The target is a nitrogen fixation protein from Cyanophyceae, or possibly one domain of it.

Target sequence: MTVDDANQNGRTAFDCPSSTSDISGSEIFGIVEGTVQEPRVTYLERSRPATPELLVAANPVEPTEIFRFVGSCLETGCQQFDNGQCQLAKRIVQGLPVVTQTLPSCVIRHRCRWWHQEGEAACRRCLQIARTHYAPSAILRRSLTD

Starting minibinder: QEERFKLELKVENEDFLIINVYDPEDGELLARVIFFPEDDNRVVLLFFSLRDKQSHVVTIDPEDEEEIIEEIIEFIRKLQ

The two are predicted to dock like this:
């Protein structure tokens, strides 16, 4: 028997902290400010359902430009997931600077794929990450550093 | 000085509150102020300018009403 019981209900054991409003059951756990070059994230102490009222409040920008979403890690259903790991989390740890001296408090940490895979190295870099059209700060950073 | 802009409470519930800010001349929606009440005497305020497509976040003790008002007034002044 090779059936994975977690997959029977359509949910993996882990959540993605860089999800979108399109994932069923996704929630907002962070608020984004600053610039495209230097986004800053404020974590919420409790996540909020991604209700239509909140999503419409982001117009005219994409909701991911002002909100950070948590949703199910799709594992093999995600193009960033390869060799049993989230490659985005790996690139973040390898390419982005540490932006916090200590481990920030995070309501989603217990199920977070990035935490379980990369530990605090990911968390100490997470508050600079925004998913705009392409998360341009992360892409720009990687292109400049390697 | 806020009397040049029209403020409208659009949504209020236990998870958040949304205030819309409109241009008094043509009724254009210019900005939103969103309150996220938290535990432990904390509210996160999101100020979003639709024209500039930029956001600003402040975390305030909700009992510091004067600071909240000052932040809102300062934000509205920048819309002019």
């Amino acid at each position: 028997m090779t059936v994975d019981d977690a997959n029977q209900n359509g949910r993996t054991a882990f959540d993605c902290p860089s999800s979108t409003s399109d994932i069923s059951g996704s929630e907002i756990f962070g608020i984004v400010e600053g610039t495209v070059q230097e986004p800053r994230v404020t974590y919420l102490e409790r996540s909020r359902p991604a209700t239509p009222e909140l999503l419409v409040a982001a117009n005219p920008v994409e909701p991911t430009e002002i909100f950070r979403f948590v949703g199910s890690c799709l594992e093999t259903g995600c193009q960033q997931f390869d060799n049993g790991q989230c490659q985005l989390a790996k690139r973040i740890v390898q390419g982005l600077p540490v932006v916090t001296q200590t481990l920030p408090s995070c309501v989603i940490r217990h199920r977070c794929r990035w935490w379980h895979q990369e530990g605090e190295a990911a968390c100490r870099r997470c508050l600079q990450i925004a998913r705009t059209h392409y998360a341009p700060s992360a892409i720009l950073r990687r292109s400049l550093t390697d | 000085q806020e009397e040049r802009f029209k403020l409208e409470l659009k949504v209020e519930n236990e998870d958040f509150l949304i205030i819309n800010v409109y241009d008094p001349e043509d009724g254009e929606l210019l900005a939103r102020v969103i309150f996220f009440p938290e535990d432990d005497n904390r509210v996160v305020l999101l100020f979003f300018s639709l024209r500039d497509k930029q956001s600003h976040v402040v975390t305030i003790d909700p009992e510091d009403e004067e600071e909240i008002i000052e932040e809102i007034i300062e934000f509205i002044r920048k819309l002019q």

All structures here are computer models, and every effect on binding is a prediction made from them, not a measurement.

The first variant changes the binder by Phe36Trp + Leu46Met. Phe36 rests against the target's Ile31, Leu44, Arg48 and Leu54, and Leu46 against its Ile31 and Phe67. The pair is predicted to destabilize the complex, so the starting design remains the current lead. Both new side chains reach further, Trp36 to the target's Ile28 and Phe67 and Met46 to its Ile66. Extra contact need not mean better fit, and the larger ring may crowd this hydrophobic patch.

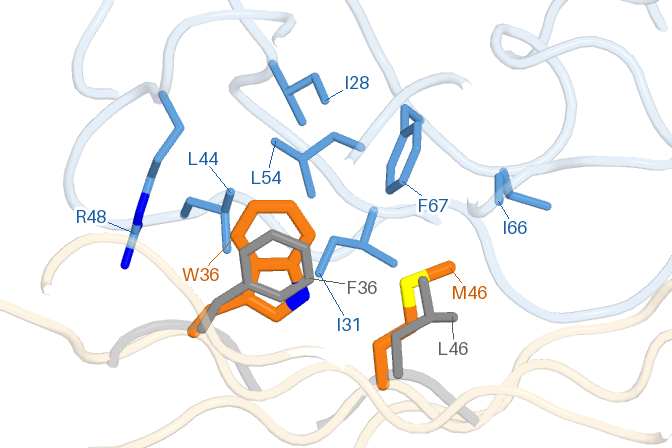
Phe36Trp + Leu46Met near the target's Ile31, Leu54 and Phe67, with old side chains gray, new ones orange and target residues blue. The close-ups each come from a single predicted structure, whose polar contacts are dashed; the text goes by what most predictions agree on, which may be fewer bonds.

Glu14Asp + Asp39Leu alters two acids that make backbone hydrogen bonds, to the target's Arg46 and Glu45 respectively. This is expected to hurt badly. Both bonds disappear, Leu39 lies against the target's Ile31, and the binder's Arg42 loses its salt bridge to Glu45. A disrupted polar network is the likely cause.

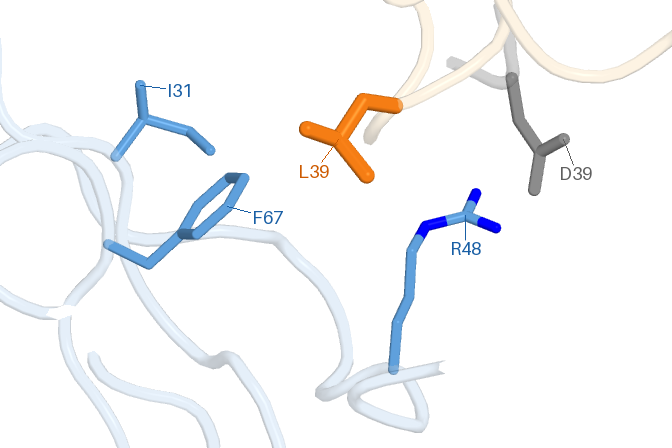
Asp39Leu with the target's Ile31, Arg48 and Phe67, the old binder overlaid on the new pose.

Phe36Tyr + Leu46Ile revisits the two strand positions flanking the target's Ile31. The prediction is strong destabilization. No reliable binding arrangement emerges, so we can only speculate that a buried hydroxyl or a branch near the backbone fits poorly.

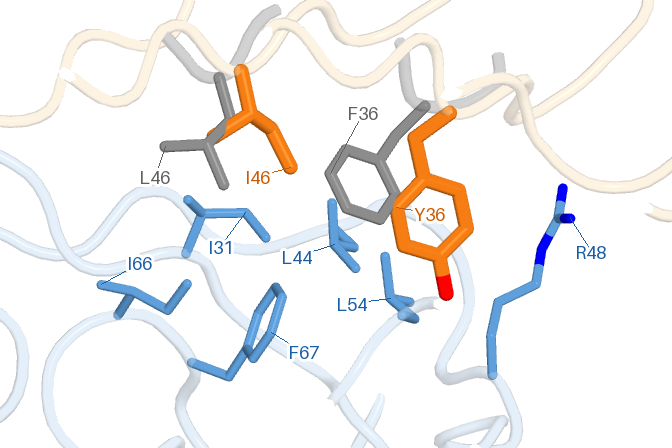
Phe36Tyr + Leu46Ile amid the target's Ile31, Leu44, Leu54 and Phe67.

Next comes Lys10Phe + Phe16Tyr + Arg32Tyr. Lys10 has no stable contact, Phe16 lies on the target's helical Glu53 and Leu54, and Arg32 hydrogen-bonds to the backbone of its Ala57 and Asn59. Together they are expected to hurt considerably. Phe10 grazes the target's Glu53, Tyr16 bonds to its Thr51, and Tyr32 merely leans on its Ala57 and Ala58. Losing arginine's hydrogen bonds may be part of the cost.

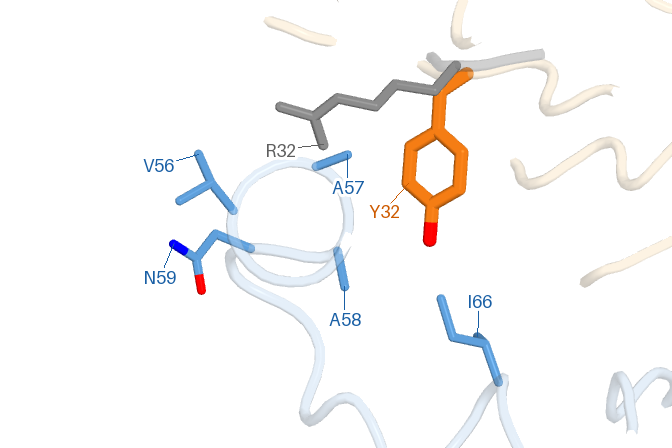
Arg32Tyr beside the target's Ala57, Ala58 and Asn59.

In Leu46Met + Ser55Val, Leu46 starts against the target's Ile31 and Phe67, and Ser55 bonds to the backbone of its Val32. This variant is predicted to stabilize the complex and becomes the current lead. Both new residues reach the target's Ile66, and Val55 also touches Val32 and Glu33. Valine suits a strand, and the added nonpolar packing plausibly outweighs the lost bond. Met46 also appeared in an unfavorable pair, so it cannot be credited alone.

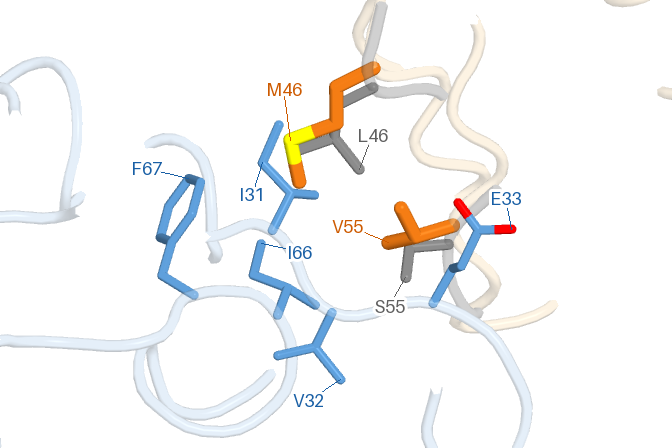
Leu46Met + Ser55Val with the target's Ile31, Val32, Ile66 and Phe67.

Phe36His + His56Phe replaces the ring in the hydrophobic patch and a histidine that only brushes the target's Glu33. A large destabilization is predicted. The model finds no dependable placement, perhaps because a smaller, polar ring at 36 covers the patch badly.

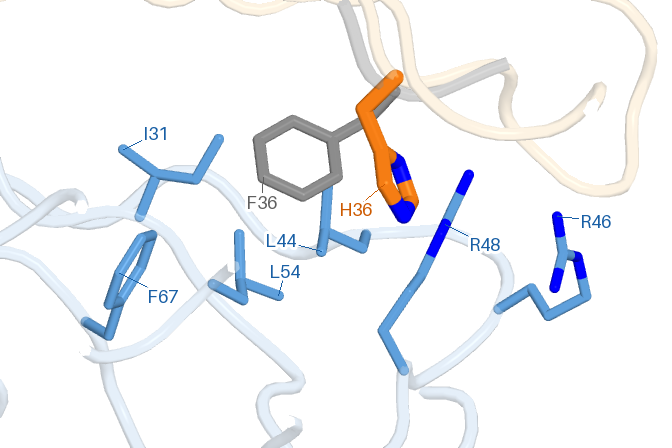
Phe36His near the target's Ile31, Leu44 and Leu54, overlaid on the earlier pose.

Consider Asp15Glu + Arg42Lys + Met46Tyr. Asp15 forms a salt bridge with the target's Arg46, Arg42 forms one with its Glu45, and Met46 touches its Ile31, Ile66 and Phe67. The combination is expected to hurt greatly. Both bridges survive, and Glu15 adds another to the target's Arg48. However, Tyr46 misses Phe67 and the binder's Phe48 leaves Ala58 and Ile66, suggesting that a rigid ring disturbs the packing.

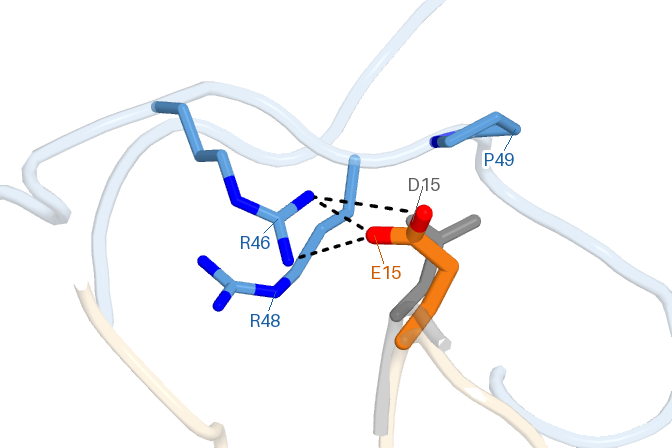
Asp15Glu with the target's Arg46, Arg48 and Pro49.

In Pro37Tyr + Asp39Tyr + Ser49Asn, Pro37 and Asp39 make backbone hydrogen bonds to the target's Arg48 and Glu45 respectively, while Ser49 has no steady partner. The trio is expected to help, and it becomes the current lead. Tyr37 makes backbone bonds to both Arg46 and Arg48 of the target, Tyr39 lies along its Glu45 and Arg46, and Asn49 stays unengaged. The binder's Asp15 gains a salt bridge to Arg48. Replacing proline frees a backbone NH, and removing an acid near Glu45 may ease repulsion, though neither change is tested alone.

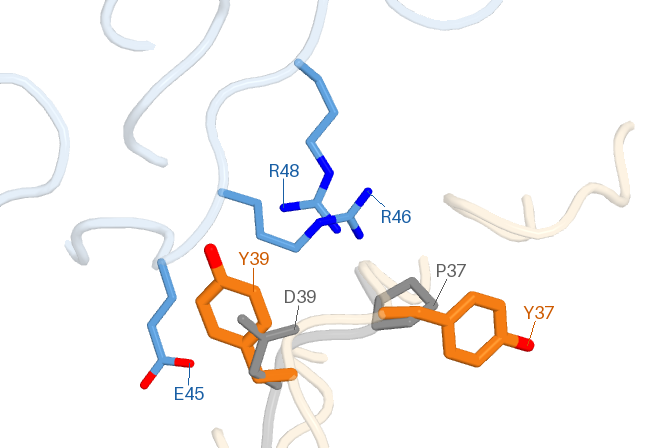
Pro37Tyr + Asp39Tyr along the target's Glu45, Arg46 and Arg48.

Leu50Ala + Val57Ala trims two side chains. Leu50 skims the target's Asn59 and Pro60, while Val57 touches its Ile31, Glu33 and Thr42. The complex is predicted to be destabilized. Ala50 loses contact, and Ala57 keeps a backbone bond to Glu33 but no longer reaches Thr42. Reduced nonpolar coverage may be responsible.

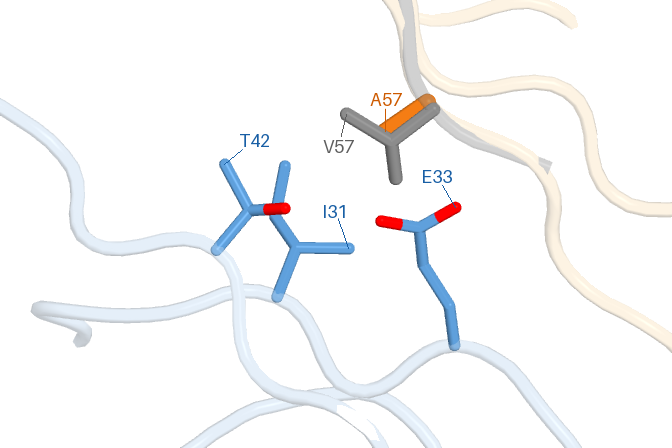
Val57Ala facing the target's Ile31, Glu33 and Thr42.

Val44Thr + Val57Ala pairs the same truncation with a change to the valine resting on the target's Leu44. Predicted stability is essentially unchanged, and the current lead stays. Thr44, similar in shape to valine, still meets Leu44, and this time Ala57 retains all of valine's partners. Alanine therefore seems tolerable at 57, which casts suspicion on Leu50Ala in the previous variant.

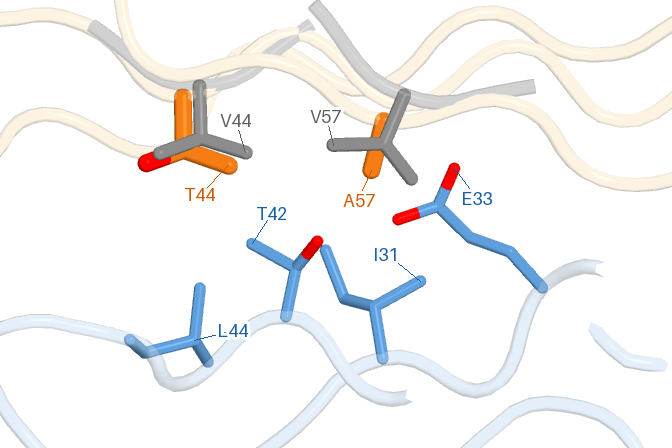
Val44Thr + Val57Ala with the target's Ile31, Glu33, Thr42 and Leu44.

Arg32Ala + Phe36Tyr changes the arginine bonded to the target's Ala57 and Asn59 and the ring whose partners now include its Phe67. This is expected to hurt severely. As with the earlier Tyr36 variant, no trustworthy pose results. The hydroxyl is again a suspect, as are the missing arginine bonds.

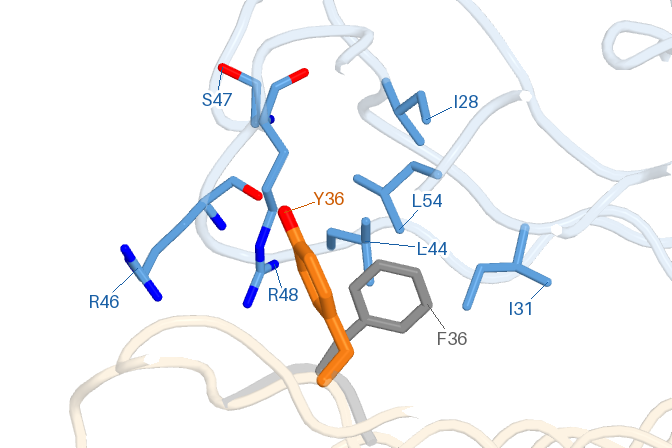
Phe36Tyr near the target's Ile31, Leu44 and Leu54, overlaid on the earlier pose.

With Phe16Lys + Gln54Lys, the outgoing Phe16 covers the target's Glu53 and Leu54, and Gln54 just reaches its Gly34. Marked destabilization is predicted. Lys16 keeps only Leu54, forming no salt bridge to Glu53, and Lys54 remains peripheral. The binder's Val11 and Asp15 also lose contacts, so the ring probably supports this whole edge.

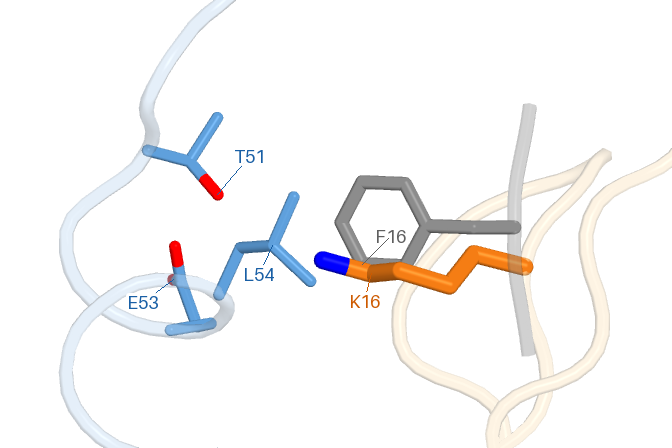
Phe16Lys beside the target's Thr51, Glu53 and Leu54.

Tyr39Lys + Met46Lys replaces the ring on the target's Glu45 and Arg46 and the methionine among its Ile31, Ile66 and Phe67. The pair is expected to hurt substantially. The binder cannot be placed with confidence, and the cost of burying a charge at 46 is one plausible explanation.

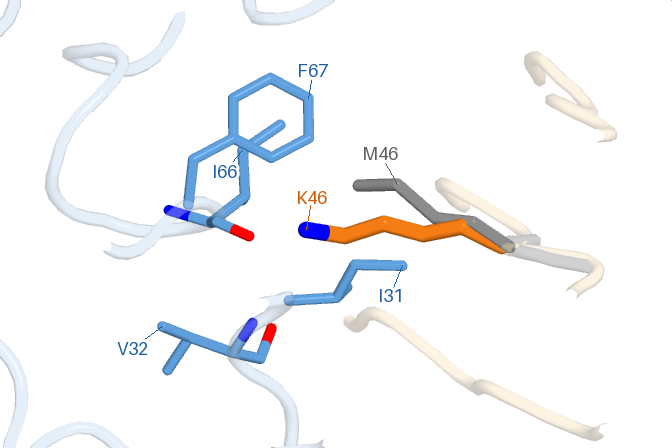
Met46Lys among the target's Ile31, Ile66 and Phe67, overlaid on the earlier pose.

Tyr39Leu + Lys53Gly changes that tyrosine again, along with a lysine lying on the target's Pro60 and Val61. The prediction is a less stable complex. Leu39 touches the target's Arg46 and makes a backbone bond to its Glu45 without packing against it, while Gly53 has no lasting contact. Both losses of surface could contribute.

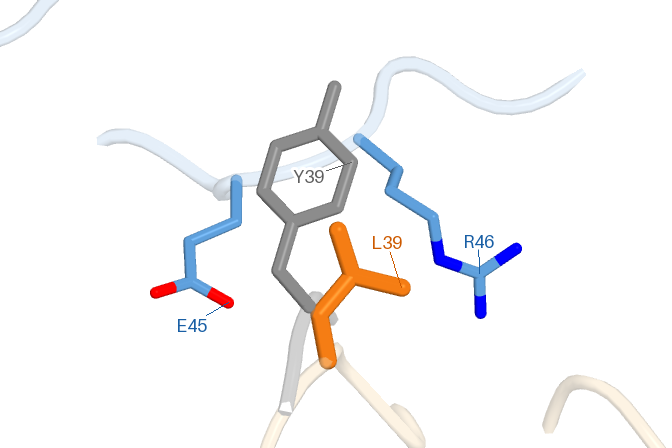
Tyr39Leu next to the target's Glu45 and Arg46.

In Ile34Gly + Arg42Val, Ile34 lightly touches the target's Ala57, while Arg42 bonds to the backbone of its Tyr43 and pairs with its Glu45. These substitutions are predicted to destabilize the complex sharply. The binder shifts, Val42 only grazes the target's Leu44, and Asp15 loses its salt bridge to Arg46. Valine cannot supply arginine's polar bonds, and glycine may loosen the binder's sheet.

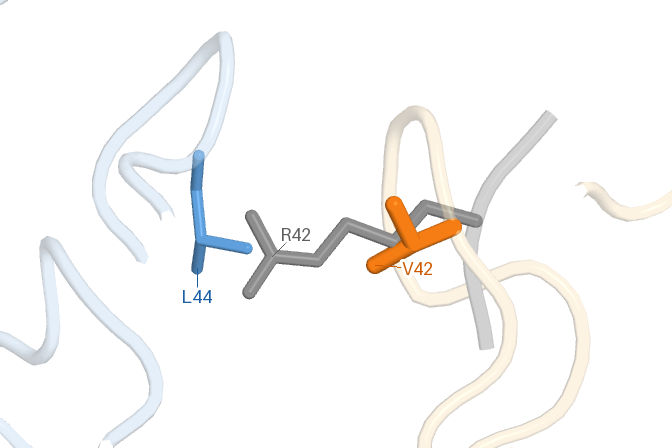
Arg42Val near the target's Leu44, the old binder overlaid on the new pose.

Now take Ile18Glu + Glu38Asp. Ile18 sits at the fringe of the target's Glu53, Leu54 and Ala57. Glu38 packs against its Leu44 and Glu45, bonds to the Glu45 backbone and forms a salt bridge with Arg48. The variant is expected to hurt a great deal. Asp38 loses the bond and the bridge yet stays near the negative Glu45, and Glu18 brings another acid toward Glu53. Uncompensated repulsion seems likely.

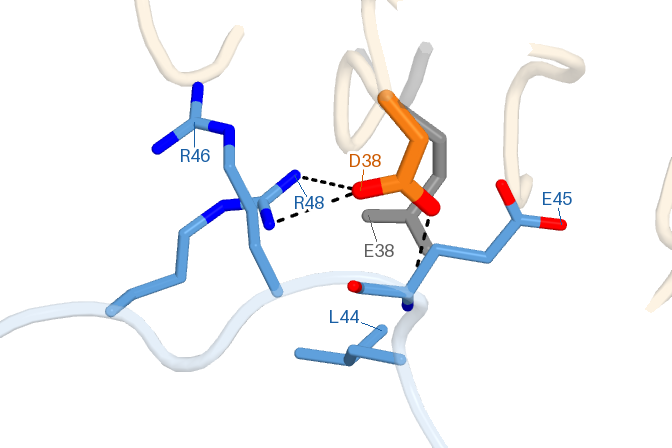
Glu38Asp with the target's Leu44, Glu45, Arg46 and Arg48.

Glu38Asp + Val57Ile shortens the same acid and enlarges the valine on the target's Ile31, Glu33 and Thr42. Again, strong destabilization is predicted. Here Asp38 keeps its bond and bridge, so their loss cannot explain both aspartate results. Ile57 reaches the target's Ile66 but gives up Ile31, Thr42 and the backbone bond to Glu33, suggesting that it is too bulky.

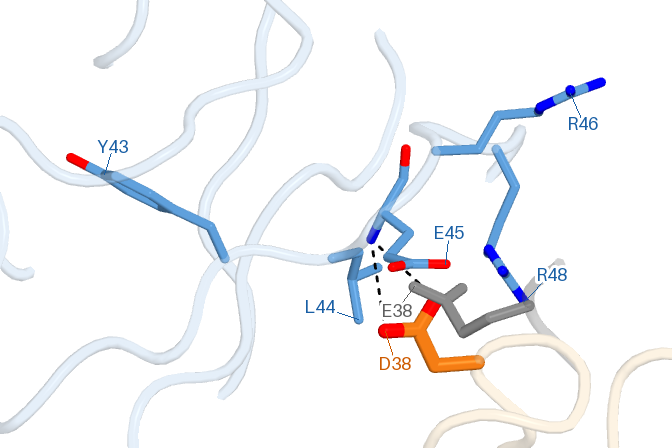
Glu38Asp with the target's Tyr43, Leu44, Glu45 and Arg48.

Lys10Phe + Val33Ile + His56Ser involves two residues without steady contacts and the histidine brushing the target's Glu33. No appreciable change in stability is predicted, and the current lead stays. Phe10 meets the target's Val56, Ile33 remains out of contact, and Ser56 still only skims Glu33. These positions appear to matter little.

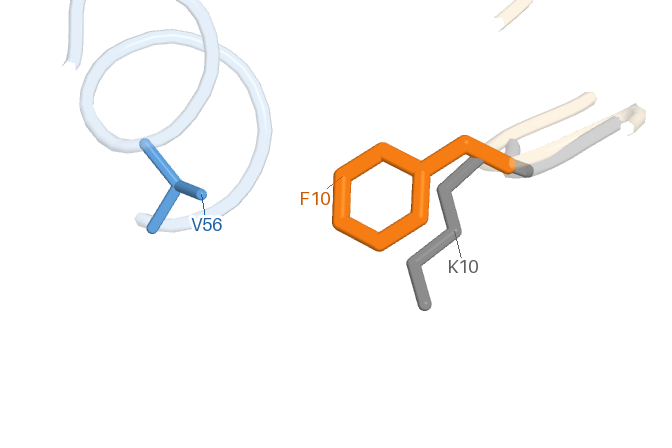
Lys10Phe beside the target's Val56.

The best design overall carries Pro37Tyr + Asp39Tyr + Leu46Met + Ser49Asn + Ser55Val. It is predicted to form a more stable complex than the starting binder, and its interface is modelled with confidence.

Final sequence: QEERFKLELKVENEDFLIINVYDPEDGELLARVIFFYEYDNRVVLMFFNLRDKQVHVVTIDPEDEEEIIEEIIEFIRKLQ

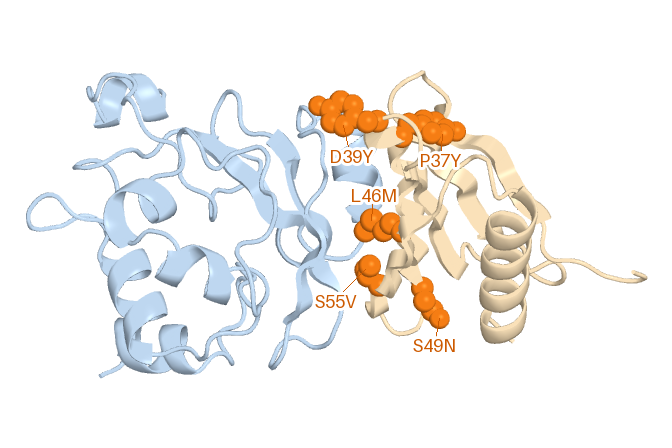
The final complex, with the target pale blue, the binder pale orange and side chains that differ from the start as orange spheres.

Since substitutions always came in groups, lessons about single positions are inferences. The predictions favor a nonpolar sheet face over the target's Ile31, Leu44, Leu54, Ile66 and Phe67, built from the binder's Phe16, Phe36, Met46, Phe48 and Val55. Position 57 suits valine or alanine, position 44 tolerates threonine, and Lys53 offers a long side chain to the target's Pro60 and Val61.

Along the target's loop from Glu45 to Arg48, they favor the binder's acidic Asp15 and Glu38 facing the arginines, Arg42 facing the glutamate, and tyrosines at 37 and 39. The binder's Arg32 supplies hydrogen bonds to the target's backbone at Ala57 and Asn59. The models argue against larger or more polar rings at binder position 36, tyrosine or lysine at 16 or 46, aspartate at 38, isoleucine at 57, and removing either arginine. Throughout, they favor a close fit over simply adding contacts.